Researcher: The target is the PH domain of human Pleckstrin homology domain-containing family D member 1.

Target sequence: KVQLYGVLWKRPFGRPSAKWSRRFFIIKESFLLYYSESEKKSFETNKYFNIHPKGVIPLGGCLVEPKEEPSMPYAMKISHQDFHGNILLAAESEFEQTQWLEMLQESGK

Starting binder: MNIEDFEFDEIFLIKGIKNEKIKKYLLKLFIKLAEEESKISNEEPVDIVIKVYKIVMEEYKKLQ

A model of the two together, with the target as the first chain:
Amino acid sequence: KVQLYGVLWKRPFGRPSAKWSRRFFIIKESFLLYYSESEKKSFETNKYFNIHPKGVIPLGGCLVEPKEEPSMPYAMKISHQDFHGNILLAAESEFEQTQWLEMLQESGK
Amino acid sequence: MNIEDFEFDEIFLIKGIKNEKIKKYLLKLFIKLAEEESKISNEEPVDIVIKVYKIVMEEYKKLQ
Repeated sequence: KVQLYGVLWKRPFGRPSAKWSRRFFIIKESFLLYYSESEKKSFETNKYFNIHPKGVIPLGGCLVEPKEEPSMPYAMKISHQDFHGNILLAAESEFEQTQWLEMLQESGK
Repeated sequence: MNIEDFEFDEIFLIKGIKNEKIKKYLLKLFIKLAEEESKISNEEPVDIVIKVYKIVMEEYKKLQ
């Protein structure tokens, strides 16, 4: 049911000089939800936990592409004409980047 | 209003909702509806969040 989940680096939206931080992401339907990294275990172990995610990103109609970032070799950008900025994510390997790119692109169709 | 709550507000900035009163209203509605739904539903939290997000965005469309 959940299409993909895992921990990725994320830069906070709207704060261009903010540092990368780890977040727990879930792809379901055409949505990308994220939580603090520490909530991964609680979600996997207890089916019931805080229903207030740190964010919900609607993927419909988004462009998802690899991004060149100085400190993150496996970065990805999510953009949409209606967004007030870009969402920057980063994997820790090429395999992980490819996995997330494919799923994010497919979920946004 | 702490730094952790700041990211939750991000979803409406992403959708281009710039009016602060509307954003606060929609955020409060999101939180309230998600909590109420979780009390009466056996759905996984991620499904509740998606359902409530859709309801809140339909409410926004009515305001426009």

Modeller: All structures and changes in binding described here are predictions, not measurements.

Researcher: Would V to E at binder position 49, with I to W at position 50, mature affinity?

Modeller: No, predicted affinity erodes sharply. In helix 3, V49 sits against target L33, I51 and P53, and I50 against target K28, F31 and L33. The variant has no reliable pose. Charge and bulk may both suit this largely hydrophobic patch poorly, but this round cannot separate them.

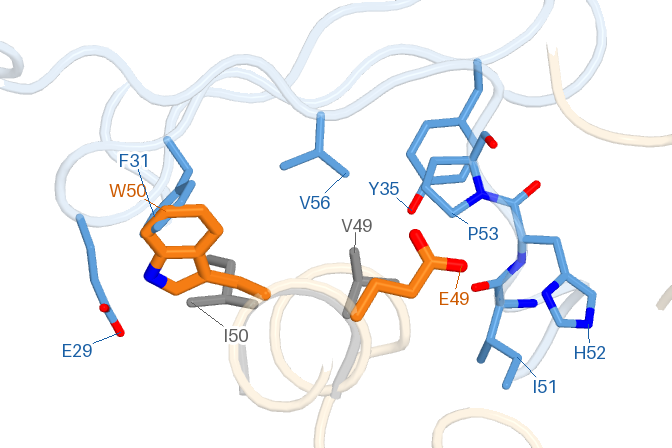
V to E at position 49 and I to W at position 50, overlaid on the parent pose, with old side chains gray, new ones orange, and target residues including F31, I51 and P53 blue. Each close-up shows one of several predicted models, with close polar atoms joined by dashes; the text counts only contacts that most of the models share.

Researcher: Evaluate the effect of F to Y at position 8.

Modeller: There is no discernible effect on predicted affinity. Binder F8 makes a backbone hydrogen bond with target K54, while tyrosine holds no lasting contact. The contacts do not explain why that loss is tolerated.

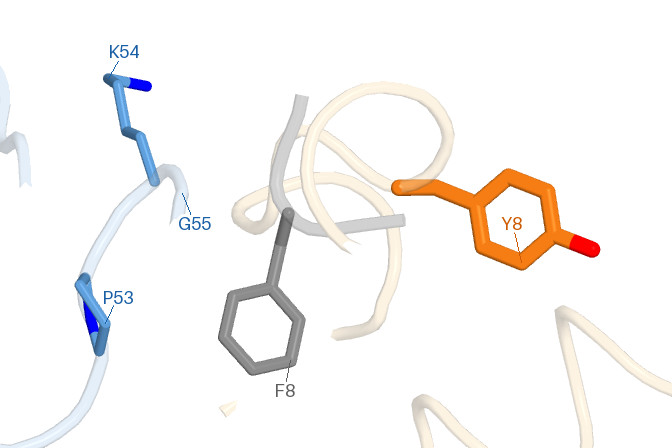
F to Y at position 8, beside target P53, K54 and G55.

Researcher: Is I to L at position 11, with L to K at position 13, a gain or a loss?

Modeller: A predicted loss. Position 11 moves from target G55 to V56, while position 13 leaves target F13 and only grazes H84. Binder I14 also loses its contacts with target F13 and H84. Lysine may be a poorer partner for the aromatic ring, though neither mutation is isolated here.

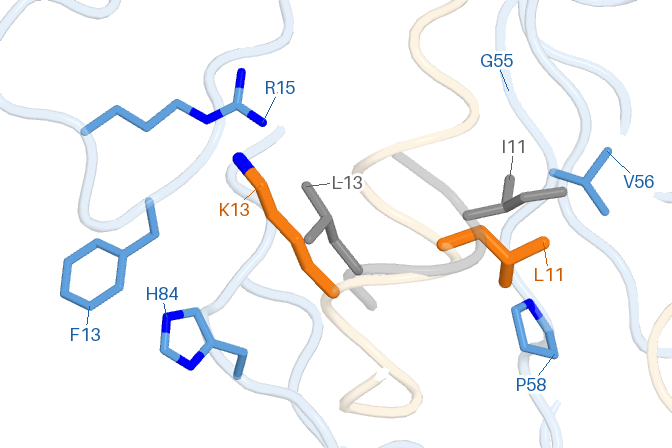
I to L at position 11 and L to K at position 13, with target F13, G55, V56 and H84.

Researcher: Does I to W at position 50 alone make it bind better?

Modeller: No, it is predicted to bind far worse, with no dependable pose. This mutation alone is enough to disrupt the modelled complex, perhaps because tryptophan cannot fit where isoleucine meets target K28, F31 and L33.

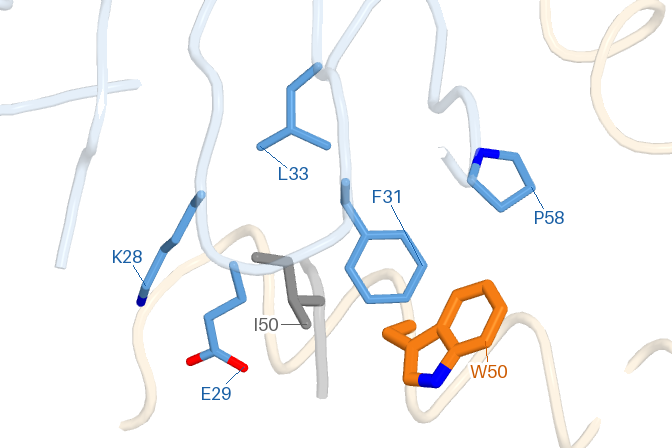
I to W at position 50, with target K28, F31 and L33.

Researcher: Does E to N at position 4 favour binding or disfavour it?

Modeller: Neither, the prediction suggests. Neither residue at this loop position engages the target consistently.

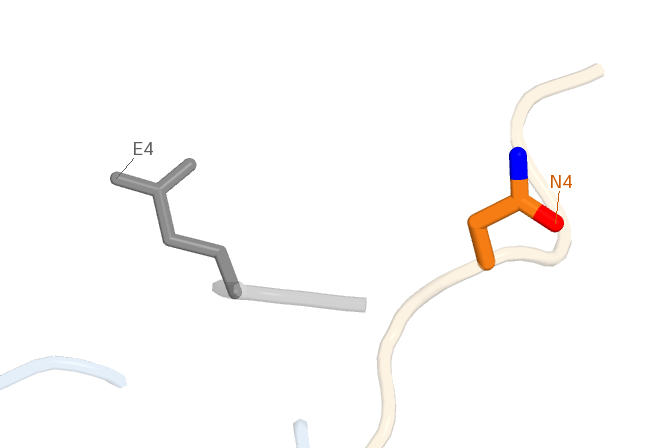
E to N at position 4, with the parent overlaid on the new pose and no target residue nearby.

Researcher: Would E to L at position 10 count as affinity-maturing?

Modeller: No, computed affinity falls steeply. Binder E10 forms a salt bridge with target K10 and hydrogen bonds with target Y34 and the F13 backbone. A leucine side chain can make none of these, which probably explains the cost. The pose shifts, bringing L10 to target K54 and V56, and although binder D9 takes over the K10 and Y34 bonds, that is not enough.

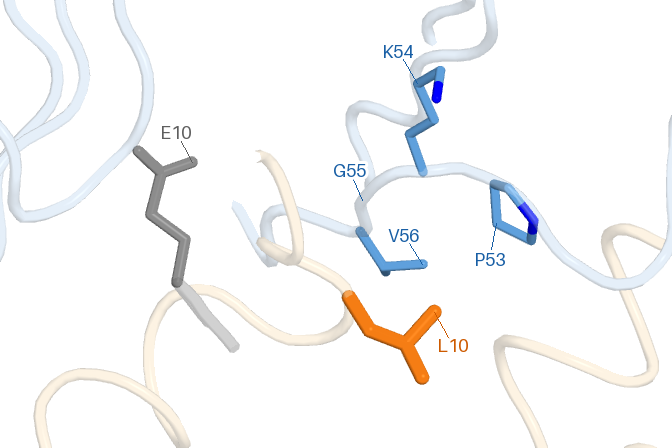
E to L at position 10, with the parent overlaid on the new pose near target K54 and V56.

Researcher: Evaluate F to I at position 8 with I to S at position 11.

Modeller: Predicted affinity decreases. Position 8 loses its backbone bond to target K54, and S11 hydrogen-bonds to the target V56 backbone. The binder shifts: its F12 gains hydrophobic contacts, but its L13 and I14 leave target F13. Either mutation could be responsible.

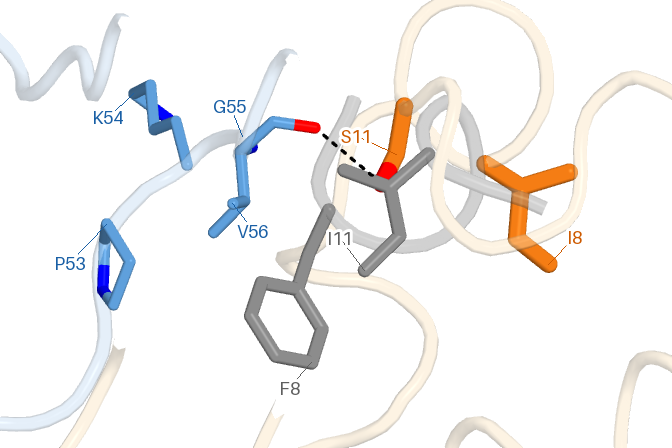
F to I at position 8 and I to S at position 11, with target K54, G55 and V56.

Researcher: Is E to Y at position 35 a gain or a loss?

Modeller: Seemingly a loss, as modelled. Binder E35, in helix 2, rests against target H52 and hydrogen-bonds to it, whereas tyrosine only brushes it. Binder I14 also loses several contacts.

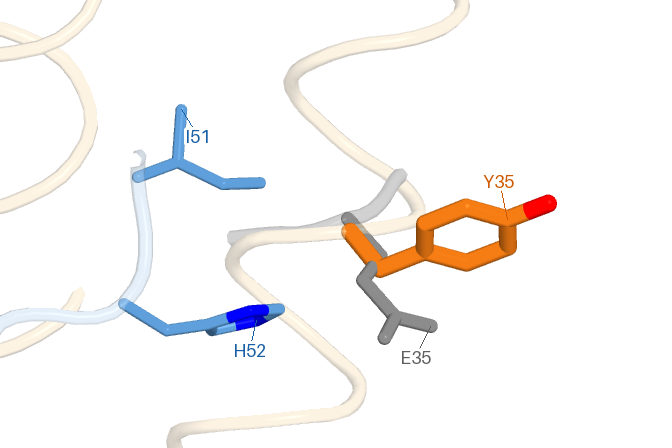
E to Y at position 35, beside target I51 and H52.

Researcher: Does F to Y at position 6, with A to S at position 34, improve binding?

Modeller: Yes, predicted binding goes up, and this becomes the parent sequence. Position 6 has no stable contact before or after, and position 34 trades packing against target I51 for a light touch on I51 and H52. Binder I50 gains target E29, while binder I14 loses contacts. None of this clearly explains the gain or singles out either mutation.

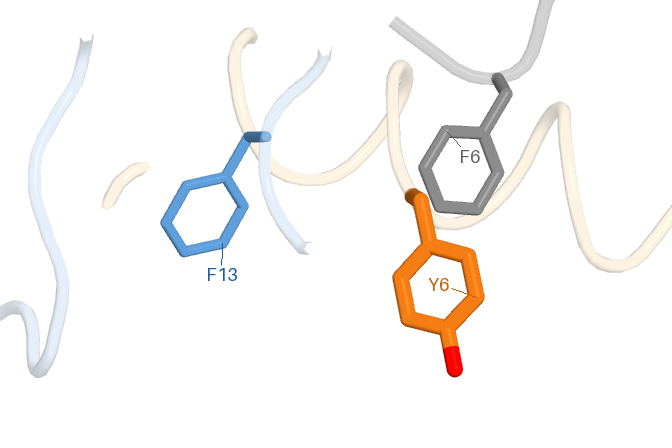
F to Y at position 6, with the parent overlaid on the new pose near target F13.

Researcher: Does I to L at position 11, with V to A at position 49, favour binding or disfavour it?

Modeller: Neither, by the prediction. Position 11 moves from target G55 to V56. The smaller A49 keeps target P53 but gives up L33 and I51. The mutations could be individually neutral, or they could cancel.

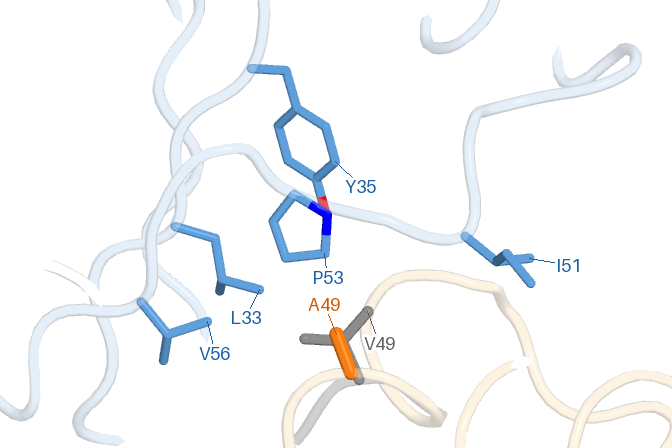
V to A at position 49, with target L33, I51 and P53.

Researcher: Would P to L at position 45 mature affinity?

Modeller: No, it greatly erodes predicted affinity. Binder P45 lies against target F49 and I51. Leucine instead meets target N50, I51 and H52, and binder E35 loses its hold on H52. The longer side chain may displace that interaction, and proline's rigidity may also help position helix 3.

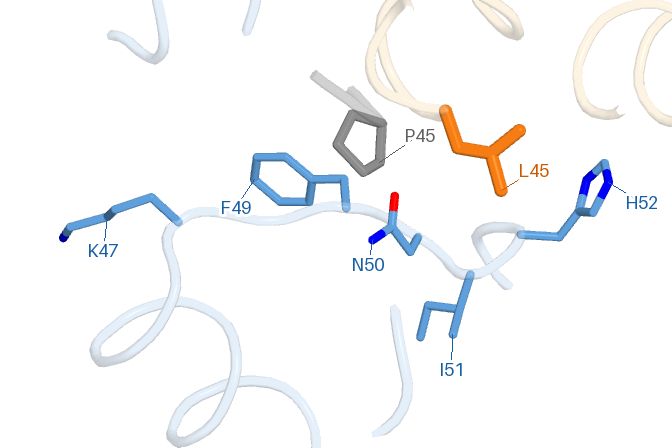
P to L at position 45, with target F49, N50, I51 and H52.

Researcher: Evaluate I to L at position 14 with S to K at position 38.

Modeller: Computed affinity is essentially unchanged. In this parent sequence I14 only skims target D82, whereas L14 nestles among target I57, P58, F83 and I87. Position 38 touches target I51 either way. The added hydrophobic contact brings the pair no evident benefit.

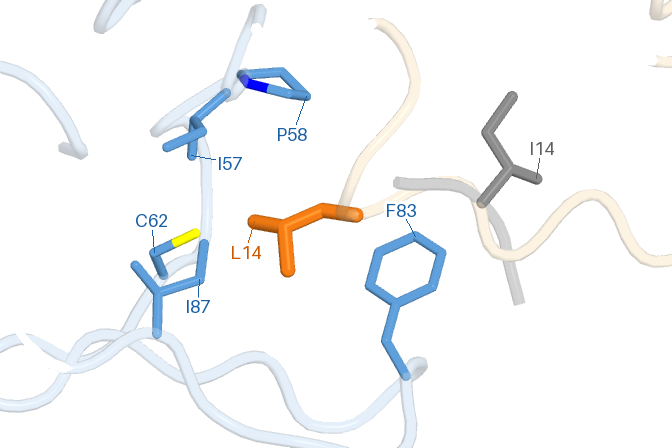
I to L at position 14, with the parent overlaid on the new pose near target I57, P58, F83 and I87.

Researcher: Is E to Q at position 35 a gain or a loss?

Modeller: A loss in predicted binding. Glutamine still leans on target H52, but the hydrogen bond disappears. Since the size hardly changes, the carboxylate is probably what suits this histidine.

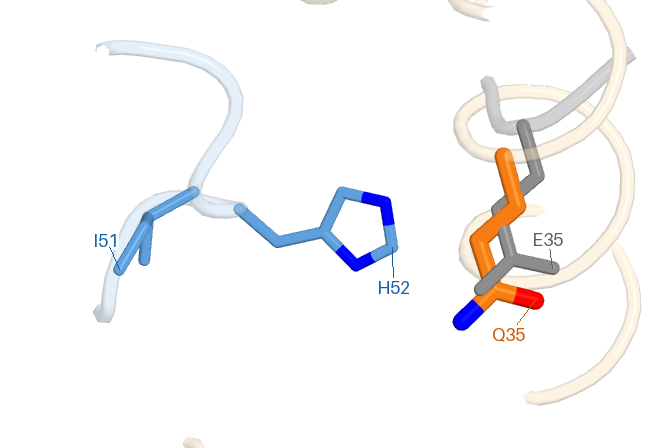
E to Q at position 35, beside target I51 and H52.

Researcher: Does I to Q at position 31, with S to M at position 34, make it bind better?

Modeller: No, modelled binding stays about the same. Position 31 leaves target H52, and binder E35 loses its hydrogen bond there, while binder M34 and I48 settle against target I51. Gains may offset losses.

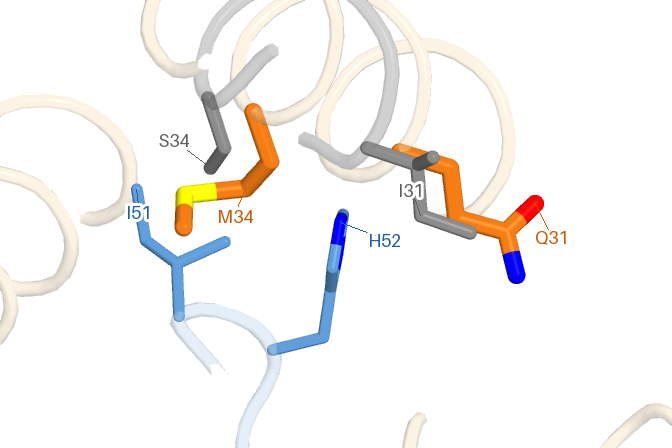
I to Q at position 31 and S to M at position 34, with target I51 and H52.

Researcher: Does I to R at position 14, with E to W at position 35, favour binding or disfavour it?

Modeller: The pair is predicted to disfavour it. Arginine reaches target P58, H80 and F83 and hydrogen-bonds to the G60 backbone, but tryptophan touches target H52 without a hydrogen bond. That fits the other losses at position 35, although arginine may contribute.

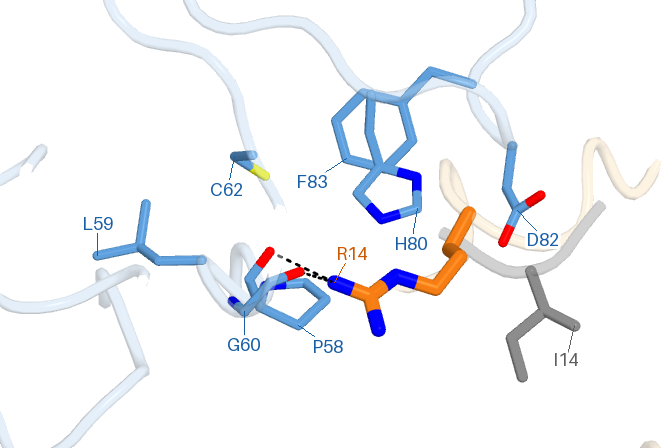
I to R at position 14, with target P58, G60, H80 and F83.

Researcher: Would I to L at position 11 alone be affinity-maturing?

Modeller: Yes, predicted affinity rises greatly, and this becomes the parent sequence. Position 11 moves from target G55 to P58, and binder F8 now lies along target K54, G55 and V56. Leucine's different branching may let helix 1 seat better. The earlier variant combining L11 with A49 differs only at position 49, so alanine there appears to cancel the benefit.

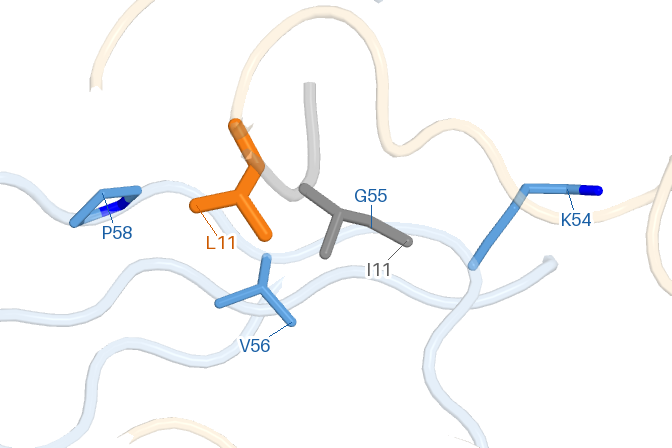
I to L at position 11, with target K54, G55, V56 and P58.

Researcher: Evaluate F to V at position 30.

Modeller: Expected affinity decreases sharply. Binder F30 contacts target P53, while valine finds no steady partner. The pose shifts, and binder F8 comes away from target K54, G55 and V56. The large ring may brace the whole arrangement.

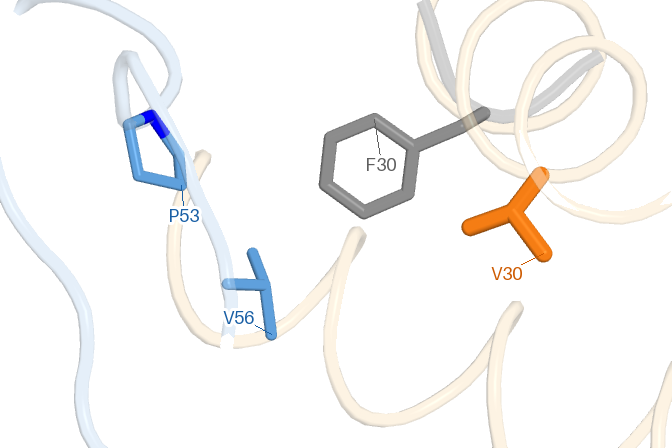
F to V at position 30, with target P53 and V56.

Researcher: Is I to L at position 14, on its own, a gain or a loss?

Modeller: A large predicted loss. In this parent sequence I14 fits against target P58, H80 and F83. Leucine keeps none of those contacts, and binder F8 also loses its packing. The same mutation is tolerated alongside K38 in the earlier parent, where I14 is hardly engaged, so its cost probably depends on how helix 1 sits.

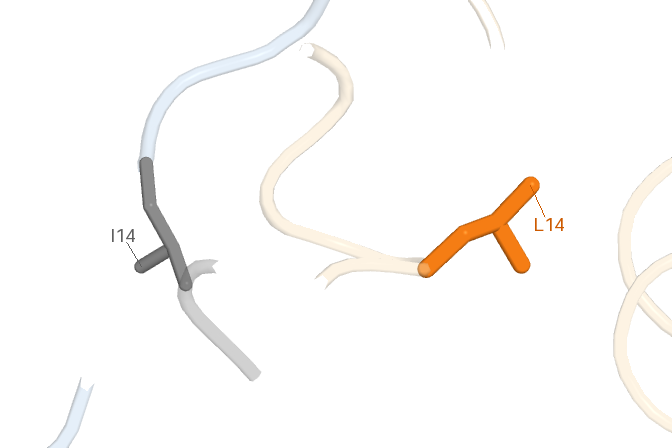
I to L at position 14, with the parent overlaid on the new pose and no target residue nearby.

Researcher: Which design is best overall?

Modeller: The one carrying F to Y at position 6, I to L at position 11 and A to S at position 34. It has a confidently modelled interface and is predicted to bind far better than the start.

Its sequence: MNIEDYEFDELFLIKGIKNEKIKKYLLKLFIKLSEEESKISNEEPVDIVIKVYKIVMEEYKKLQ

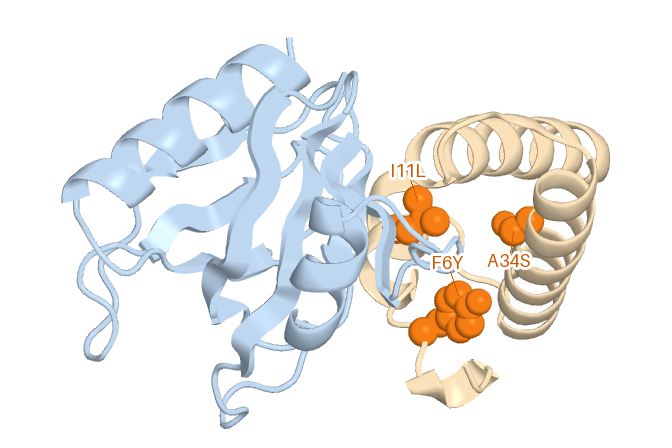
The whole complex, with the target pale blue, the binder pale orange and side chains that differ from the start as orange spheres.

Researcher: What does this target want from a binder?

Modeller: The predictions favour closely fitted hydrophobic side chains flanked by polar anchors. On binder helix 1, that means F8 along target K54 to V56, leucine at 11 against target P58, and isoleucine at 14 against target P58, H80 and F83. Helix 2 does best with phenylalanine at 30 on target P53. Helix 3 favours proline at 45 and medium-sized, branched V49 and I50, together covering target F31, L33, F49, I51 and P53.

The best-supported anchors are glutamate at 10, for target K10 and Y34, and glutamate at 35, for target H52. Binder E7 and D47 also form modelled salt bridges with target R23 and K28 respectively, though no round tests them. Binder Y6 and S34 are favoured as a pair, and Y6 hydrogen-bonds to target H52 in the best design.

The predictions argue against replacing E10 or E35, and against valine at 30, leucine at 45, alanine at 49 or tryptophan at 50. With L11 in place, they also disfavour leucine at 14: even isoleucine and leucine are not interchangeable on this surface.